# Designing a minibinder for a hemerythrin-like protein

The target is a hemerythrin-like domain-containing protein from Pseudomonadota. Its binding site is mostly helical and mixes many acidic side chains with hydrophobic ones.

Target sequence: MAMNKSHAPAAQKGVLGMLIDDHREAQRLFKEFKSAKDPARQEEIVRHACTALTAHTKIEEEHFYPFLRDADADAFGSLLDEATVEHASAKDLIAQLEAMKPADDLYEAHFTVLGEYTNHHIKEEEDELFPKVIDKAIDLRGLEKPMEDTRREAMSAKASA

The starting design is a 68-residue minibinder that meets the site with its first and third helices.

Starting sequence: SLTRLEEKLLQRKVIQKMMEFLKKGEAEEFEKAYEEAAKEYGKERLKRVEKIFKELMKVLKEKLKKAQ

Structure prediction before any mutation:
Amino acid sequence: MAMNKSHAPAAQKGVLGMLIDDHREAQRLFKEFKSAKDPARQEEIVRHACTALTAHTKIEEEHFYPFLRDADADAFGSLLDEATVEHASAKDLIAQLEAMKPADDLYEAHFTVLGEYTNHHIKEEEDELFPKVIDKAIDLRGLEKPMEDTRREAMSAKASA
Amino acid sequence: SLTRLEEKLLQRKVIQKMMEFLKKGEAEEFEKAYEEAAKEYGKERLKRVEKIFKELMKVLKEKLKKAQ
Repeated sequence: MAMNKSHAPAAQKGVLGMLIDDHREAQRLFKEFKSAKDPARQEEIVRHACTALTAHTKIEEEHFYPFLRDADADAFGSLLDEATVEHASAKDLIAQLEAMKPADDLYEAHFTVLGEYTNHHIKEEEDELFPKVIDKAIDLRGLEKPMEDTRREAMSAKASA
Repeated sequence: SLTRLEEKLLQRKVIQKMMEFLKKGEAEEFEKAYEEAAKEYGKERLKRVEKIFKELMKVLKEKLKKAQ
């Protein structure tokens, strides 16, 4: 079941809402790519998605996941290990796509595979990880600013490159 | 039996193999990579890989139409 950020308690709403917003933006871009016929538009969509997903995985790996593991490694450790493997798969495809152009024969194929990895990762987080964070009453409010700052810097750094 | 993590690593390995064959233009080996893995490990364990396989076939079919 897809998570609605308006249902999260106050202690988790800010952080989980930020992550869910990222998830919905990524899903929108994958959907838009499927109907895009113009190579310039395809490249714009792919580069936007790669930038957004890079920033998203960075805030999770630098702030969110370590916080959860420190809070309760027994409760979260396995899910976080699985998520890290999913991140590695996505990062590999992102790196390949950033070195490619729409004219490359497998450009669409690579983005399609990235979309499947990303959607699966989103589903596991929203169906398993986020509900457990709420059920365990993990207070995420202290992470809001650090995660926002890191996300902004990562989005800015990719735009400058 | 495989853990969830081991299944994800297996799935990634099969997907990478499929992508390598497509990159080399080896369509028959691409299909074989999925089919042999499904036979060895079971279709249920490779349900995610099957979905990707089907999406990649659609992508290839569309590119062939445009090339004509």

Nothing here has been made or tested, and all structures and binding effects are predictions. Each variant is built on, and compared with, the best design so far, called the working design.

1. What do glutamate in place of Leu5 and glutamine in place of Arg48 do to binding? They are predicted to impair it severely. On the first helix, Glu5 keeps leucine's contact with target Val85 but brings a negative charge near target Asp81. On the third, Gln48 still meets target His120 but loses arginine's salt bridge to Glu86 and its packing against Tyr117. Repulsion and lost contact may both contribute.

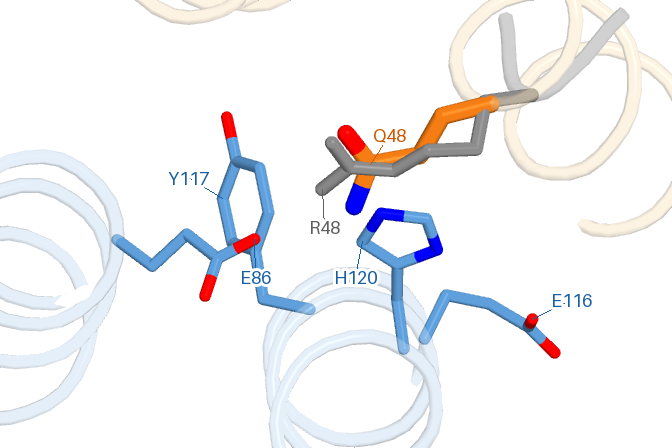
Glutamine in place of Arg48 near target Glu86, Tyr117 and His120, with the old side chain gray, the new one orange and target residues blue. These views use one predicted model apiece and draw its polar contacts as dashes; the text counts only contacts that most of the models share.

2. Do lysine in place of Arg4 and arginine in place of Lys8 favour or disfavour binding? They strongly disfavour it in the model. Lys4 lacks arginine's salt bridges to target Glu82, Glu124 and Glu128. Arg8 gains bonds to target Glu82 and His120, but binder Arg48 loses its hold on target Glu86 and Tyr117. Net charge is unchanged, so the placement of charge seems to matter.

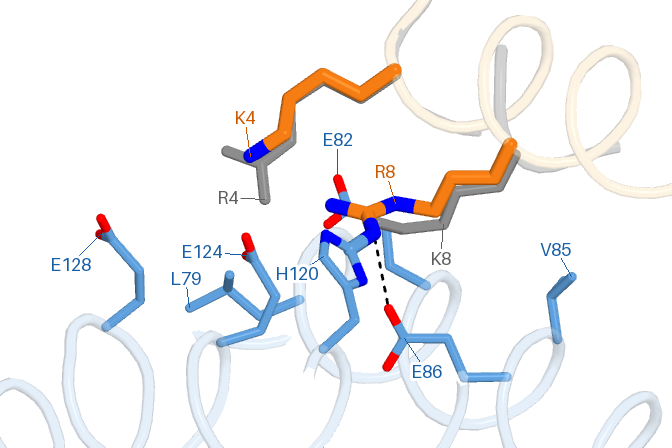
Lysine in place of Arg4 and arginine in place of Lys8, with target Glu82, Glu86, Glu124 and Glu128.

3. Should the variant with isoleucine in place of Leu5 and lysine in place of Glu55 bind worse than the working design? No, it is expected to bind better. Position 5 shifts its packing from target Val85 to Asp81 and Glu82, and binder Lys8 gains a salt bridge to that glutamate. On the third helix, Lys55 stays against target Thr112 and adds a bridge to Glu116, which may outweigh repulsion from the target's Lys34. Neither edit can be credited alone, and both are carried forward.

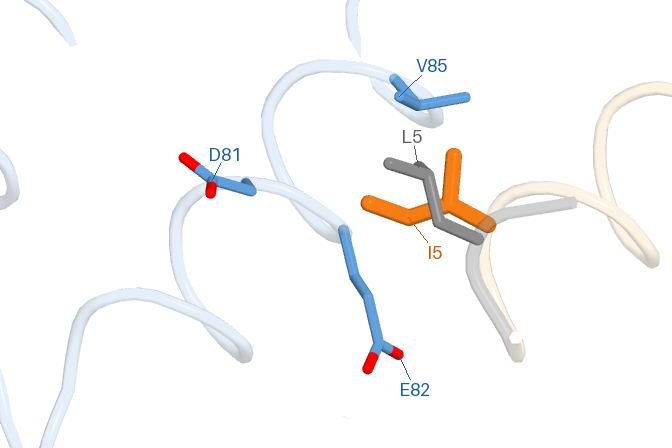
Isoleucine in place of Leu5, with target Asp81, Glu82 and Val85.

4. Does the binder gain or lose affinity with phenylalanine in place of Leu9 and arginine in place of Lys55? It loses predicted affinity. Phe9 rests on target Val85, which leucine only grazes. Arg55 keeps the salt bridge to target Glu116 but no longer packs against it, and binder Arg48 leaves target Tyr117. The larger side chains may fit less well.

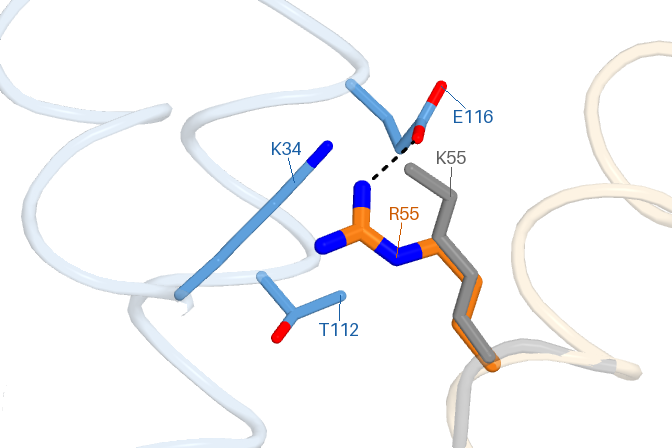
Arginine in place of Lys55, with target Lys34, Thr112 and Glu116.

5. How do lysine in place of Leu9 and leucine in place of Ile15 affect binding? They greatly weaken modelled binding. Lys9 lies against target Val85, and Leu15 adds target Leu93 to the existing Val113 and Tyr117 contacts. Binder Arg12 trades its hydrogen bond to target Ser89 for a bridge to Asp92, while binder Met19 and Lys23 lose target Ala109 and Leu106, respectively. This suggests an unhelpful shift along the first helix.

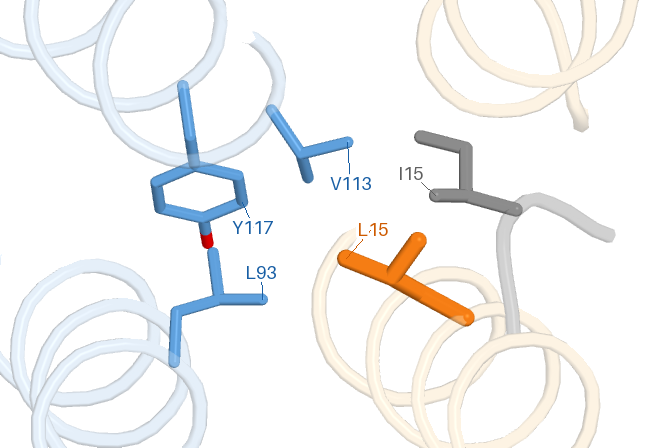
Leucine in place of Ile15, with target Leu93, Val113 and Tyr117.

6. Is binding favoured or disfavoured by histidine in place of Lys8 and aspartate in place of Leu22? It is predicted to be heavily disfavoured. The variant cannot be placed reliably on the target, so only the old contacts offer clues. A mostly neutral histidine probably cannot sustain lysine's bridges to target Glu82, Glu86 and Glu124, and aspartate would be a poor partner for the target's hydrophobic Leu106.

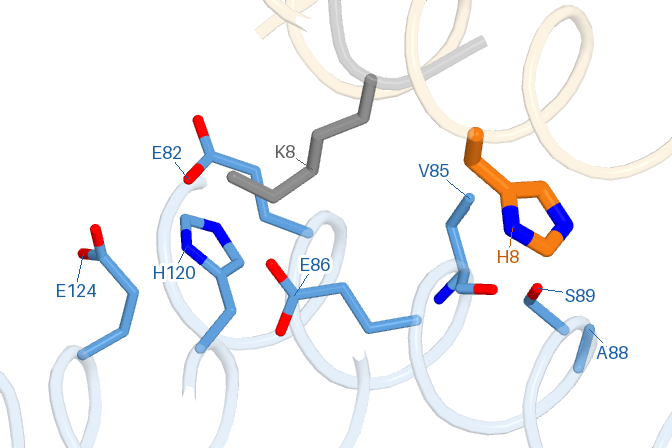
Histidine in place of Lys8, with target Glu82, Glu86 and Glu124.

7. Should valine in place of Ile15 and leucine in place of Met19 make binding worse? No, it is computed to stay about the same. Val15 still reaches target Val113 and Tyr117, while Leu19 keeps target Val113 but gives up Ala109 and His110. This patch appears to tolerate some hydrophobic exchanges. Neither edit is kept.

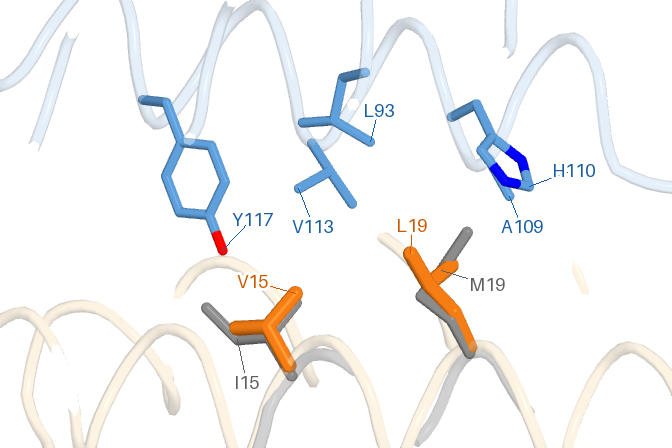
Valine in place of Ile15 and leucine in place of Met19, with target Ala109, His110, Val113 and Tyr117.

8. Is affinity gained or lost with phenylalanine in place of Leu9 and methionine in place of Lys23? The model shows a large loss. Phe9 again settles on target Val85, and Met23 retains lysine's contact with target Leu106. Elsewhere, binder Ile5 leaves target Asp81, binder Lys8 loses its bridge to target Glu82, and binder Arg12 switches its bonding from target Ser89 to Asp92. The cost may lie in these disturbed neighbours.

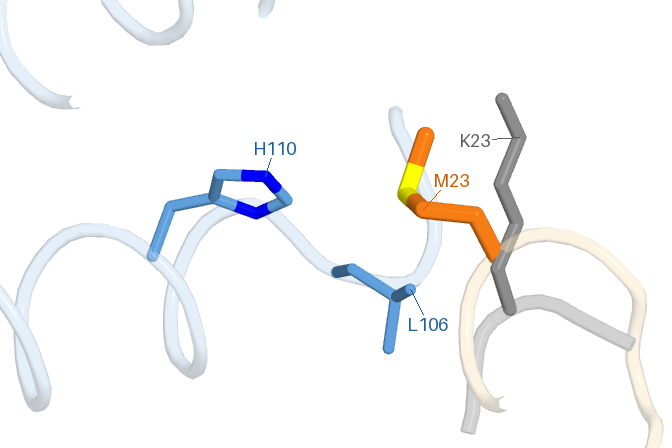
Methionine in place of Lys23, with target Leu106 and His110.

9. What does isoleucine in place of Val59 do to binding? It enhances predicted binding. Valine on the third helix touches target Glu108, and isoleucine, one carbon larger, reaches Thr112 as well. It probably fills spare room, although binder Met19 and Arg48 slip away from target Val113 and Tyr117, respectively. Ile59 joins the working design.

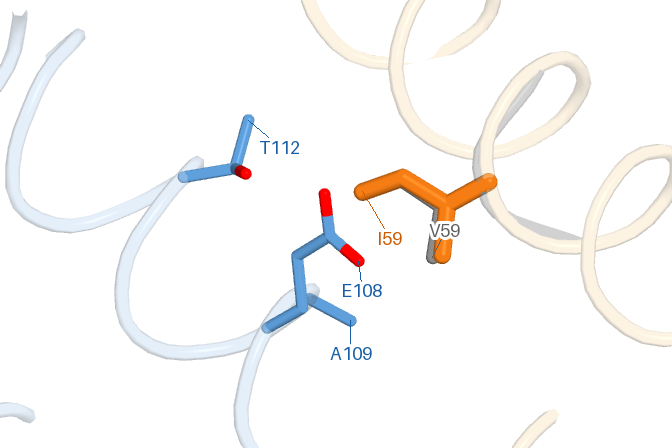
Isoleucine in place of Val59, with target Glu108, Ala109 and Thr112.

10. Does leucine in place of Met19, on its own, favour or disfavour binding? It does neither in the prediction. Leu19 keeps target His110 and exchanges Ala109 for Val113. Binder Ile15 also gains that valine, while binder Ile59 loses target Thr112. The changes seem to cancel, and Met19 stays.

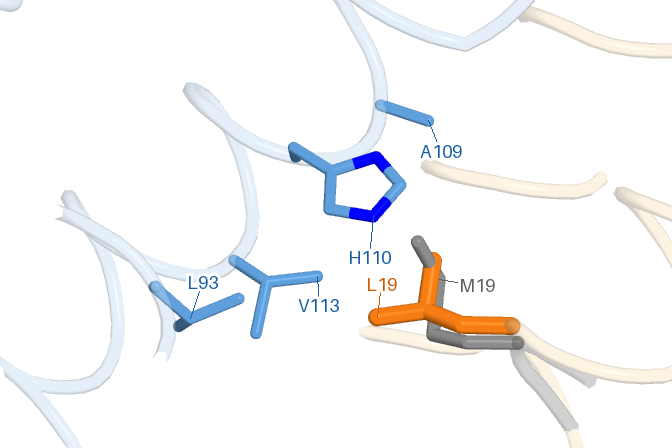
Leucine in place of Met19, with target Ala109, His110 and Val113.

11. Should the variant with asparagine in place of Arg12 and alanine in place of Arg48 bind worse? Yes, it is expected to bind less well than the working design. Asn12 preserves the hydrogen bond to target Ser89 but not the packing. Ala48 makes no lasting contact where arginine meets target His120, and binder Lys8 loses its bridge to target Glu82. The shorter side chains plausibly cover too little surface.

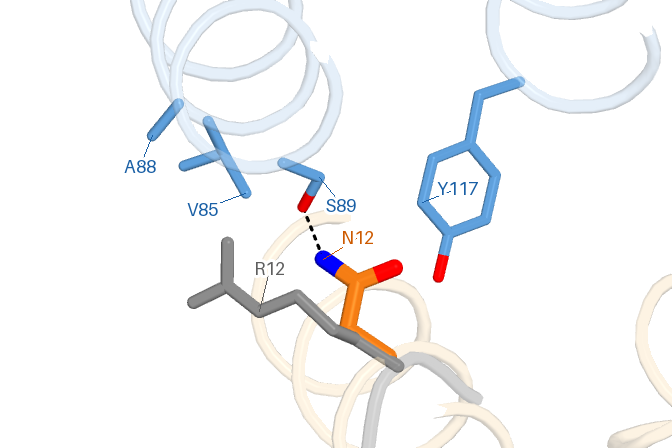
Asparagine in place of Arg12, with target Val85, Ser89 and Tyr117.

12. Does the binder gain or lose affinity with arginine in place of Leu9? It loses affinity in the model. Arg9 makes fuller contact with target Val85, and binder Arg12 reaches target Ala88, but the bridge from binder Lys8 to target Glu82 disappears. A long, charged side chain may suit this hydrophobic spot poorly, however acidic its surroundings.

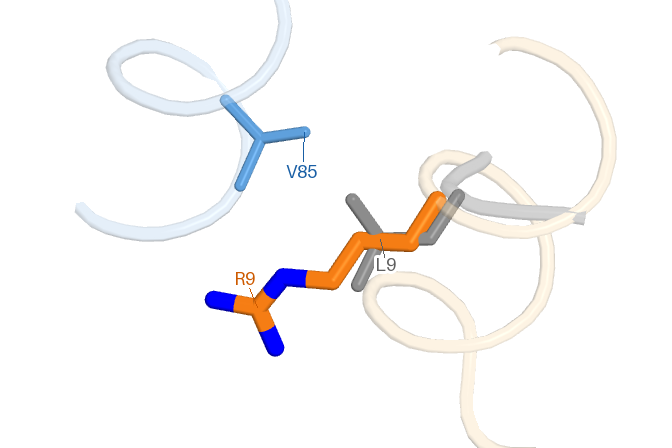
Arginine in place of Leu9, with target Val85.

13. How does tyrosine in place of Leu56 affect binding? It sharply impairs computed binding. Tyr56 keeps leucine's contacts with target Ala109 and Val113 and adds a hydrogen bond to His110. On the binder's first helix, however, Met19 loses target Ala109, Lys23 loses target Leu106, and Arg12 bonds to target Asp92 instead of Ser89. The bulky ring probably unsettles that neighbouring helix.

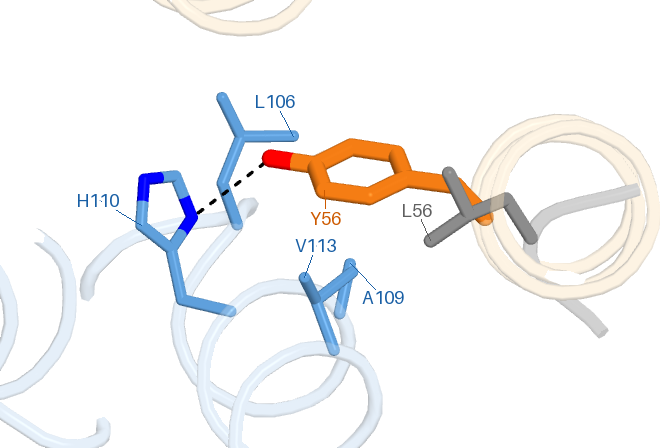
Tyrosine in place of Leu56, with target Ala109, His110 and Val113.

14. Do tryptophan in place of Leu56 and histidine in place of Lys63 favour or disfavour binding? They are predicted to disfavour it strongly. No dependable model of the complex emerges. Tryptophan may be too large for leucine's place against target Ala109 and Val113, and histidine may forfeit lysine's hydrogen bond to the backbone of target Asp105.

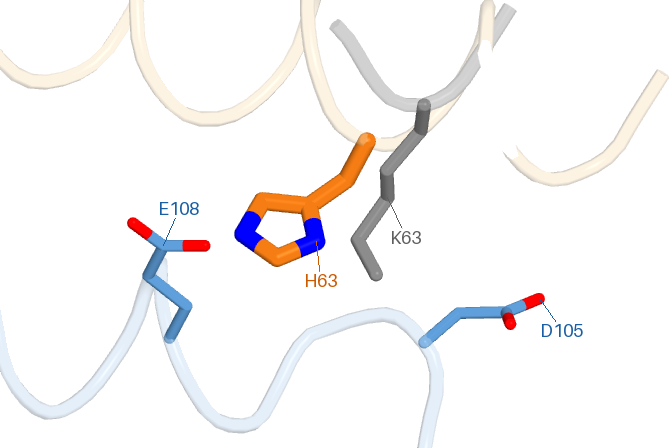
Histidine in place of Lys63, laid onto the working design's pose, with target Asp105 and Glu108.

15. Should isoleucine in place of Arg12 make binding worse? No, predicted binding is about the same. Isoleucine cannot make arginine's hydrogen bond to target Ser89 and only brushes the target's Val85, Ser89 and Tyr117. That bond therefore seems dispensable, and its loss in earlier variants is more likely a symptom than a cause. Arg12 stays.

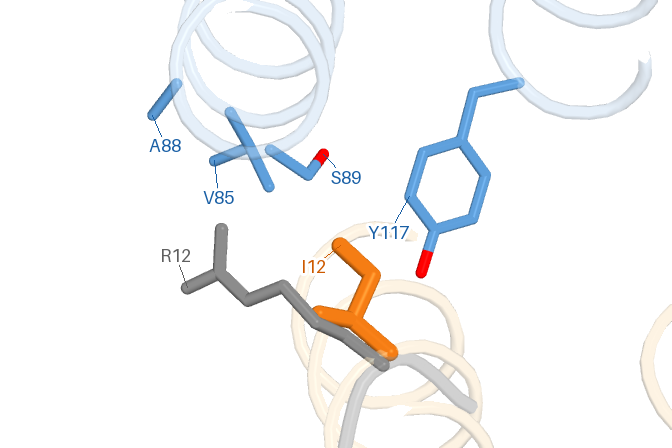
Isoleucine in place of Arg12, with target Val85, Ser89 and Tyr117.

16. Is affinity gained or lost with proline in place of Ala27 and leucine in place of Arg48? The model shows a gain. Position 27, on the second helix, has no lasting target contact before or after. Where arginine meets only target His120, Leu48 also lies against Glu116 and Tyr117. Binder Met19 and Ile52 pick up target Val113, though binder Lys8 loses its bridge to target Glu82. Better hydrophobic packing is a likely reason, but an indirect effect of proline cannot be excluded. Both edits are kept.

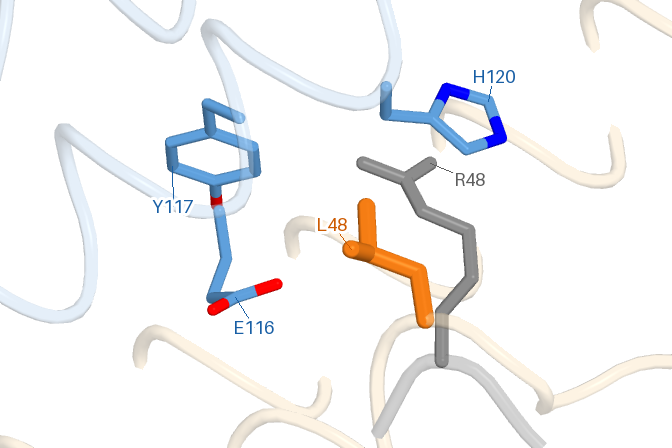
Leucine in place of Arg48, with target Glu116, Tyr117 and His120.

The best design overall carries Ile5, Pro27, Leu48, Lys55 and Ile59. Its interface is modelled with confidence, and it is predicted to bind far better than the starting design.

Final sequence: SLTRIEEKLLQRKVIQKMMEFLKKGEPEEFEKAYEEAAKEYGKERLKLVEKIFKKLMKILKEKLKKAQ

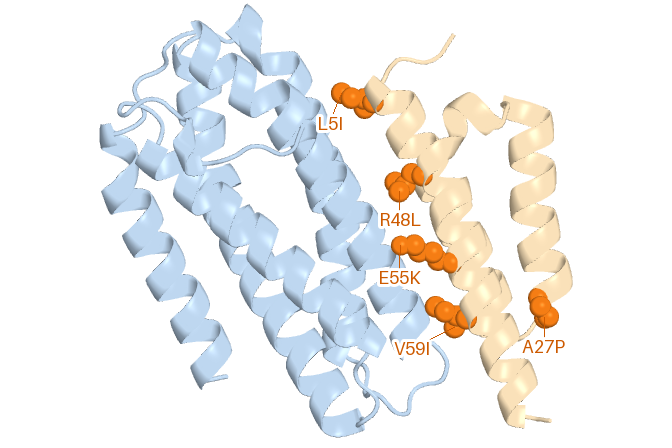
The final complex, with the target pale blue, the binder pale orange and side chains that differ from the start as orange spheres.

The predictions favour well-placed positive charges around closely fitted hydrophobic side chains. On the binder's first helix, Arg4 and Lys8 engage the target's cluster of Glu82, Glu86, Glu124 and Glu128. On its third, Lys55 pairs with target Glu116 and Lys63 with target Asp105.

Between them, the models favour medium-sized nonpolar residues. Binder Leu48 covers target Tyr117 and His120, binder Ile52 and Leu56 meet target Val113, binder Ile59 spans target Glu108 and Thr112, and binder Leu22 rests on target Leu106. The binder tolerates isoleucine at position 12 and leucine at 19, the latter with or without valine at 15.

The predictions argue against aromatic bulk at binder position 56 and larger or charged replacements for Leu9. On the weaker evidence of paired edits, they also discourage acids at 5 or 22, histidine at 8, glutamine or alanine at 48, and swapping Arg4 with Lys8. An added contact does not by itself improve predicted binding, so each edit should be judged across the whole interface.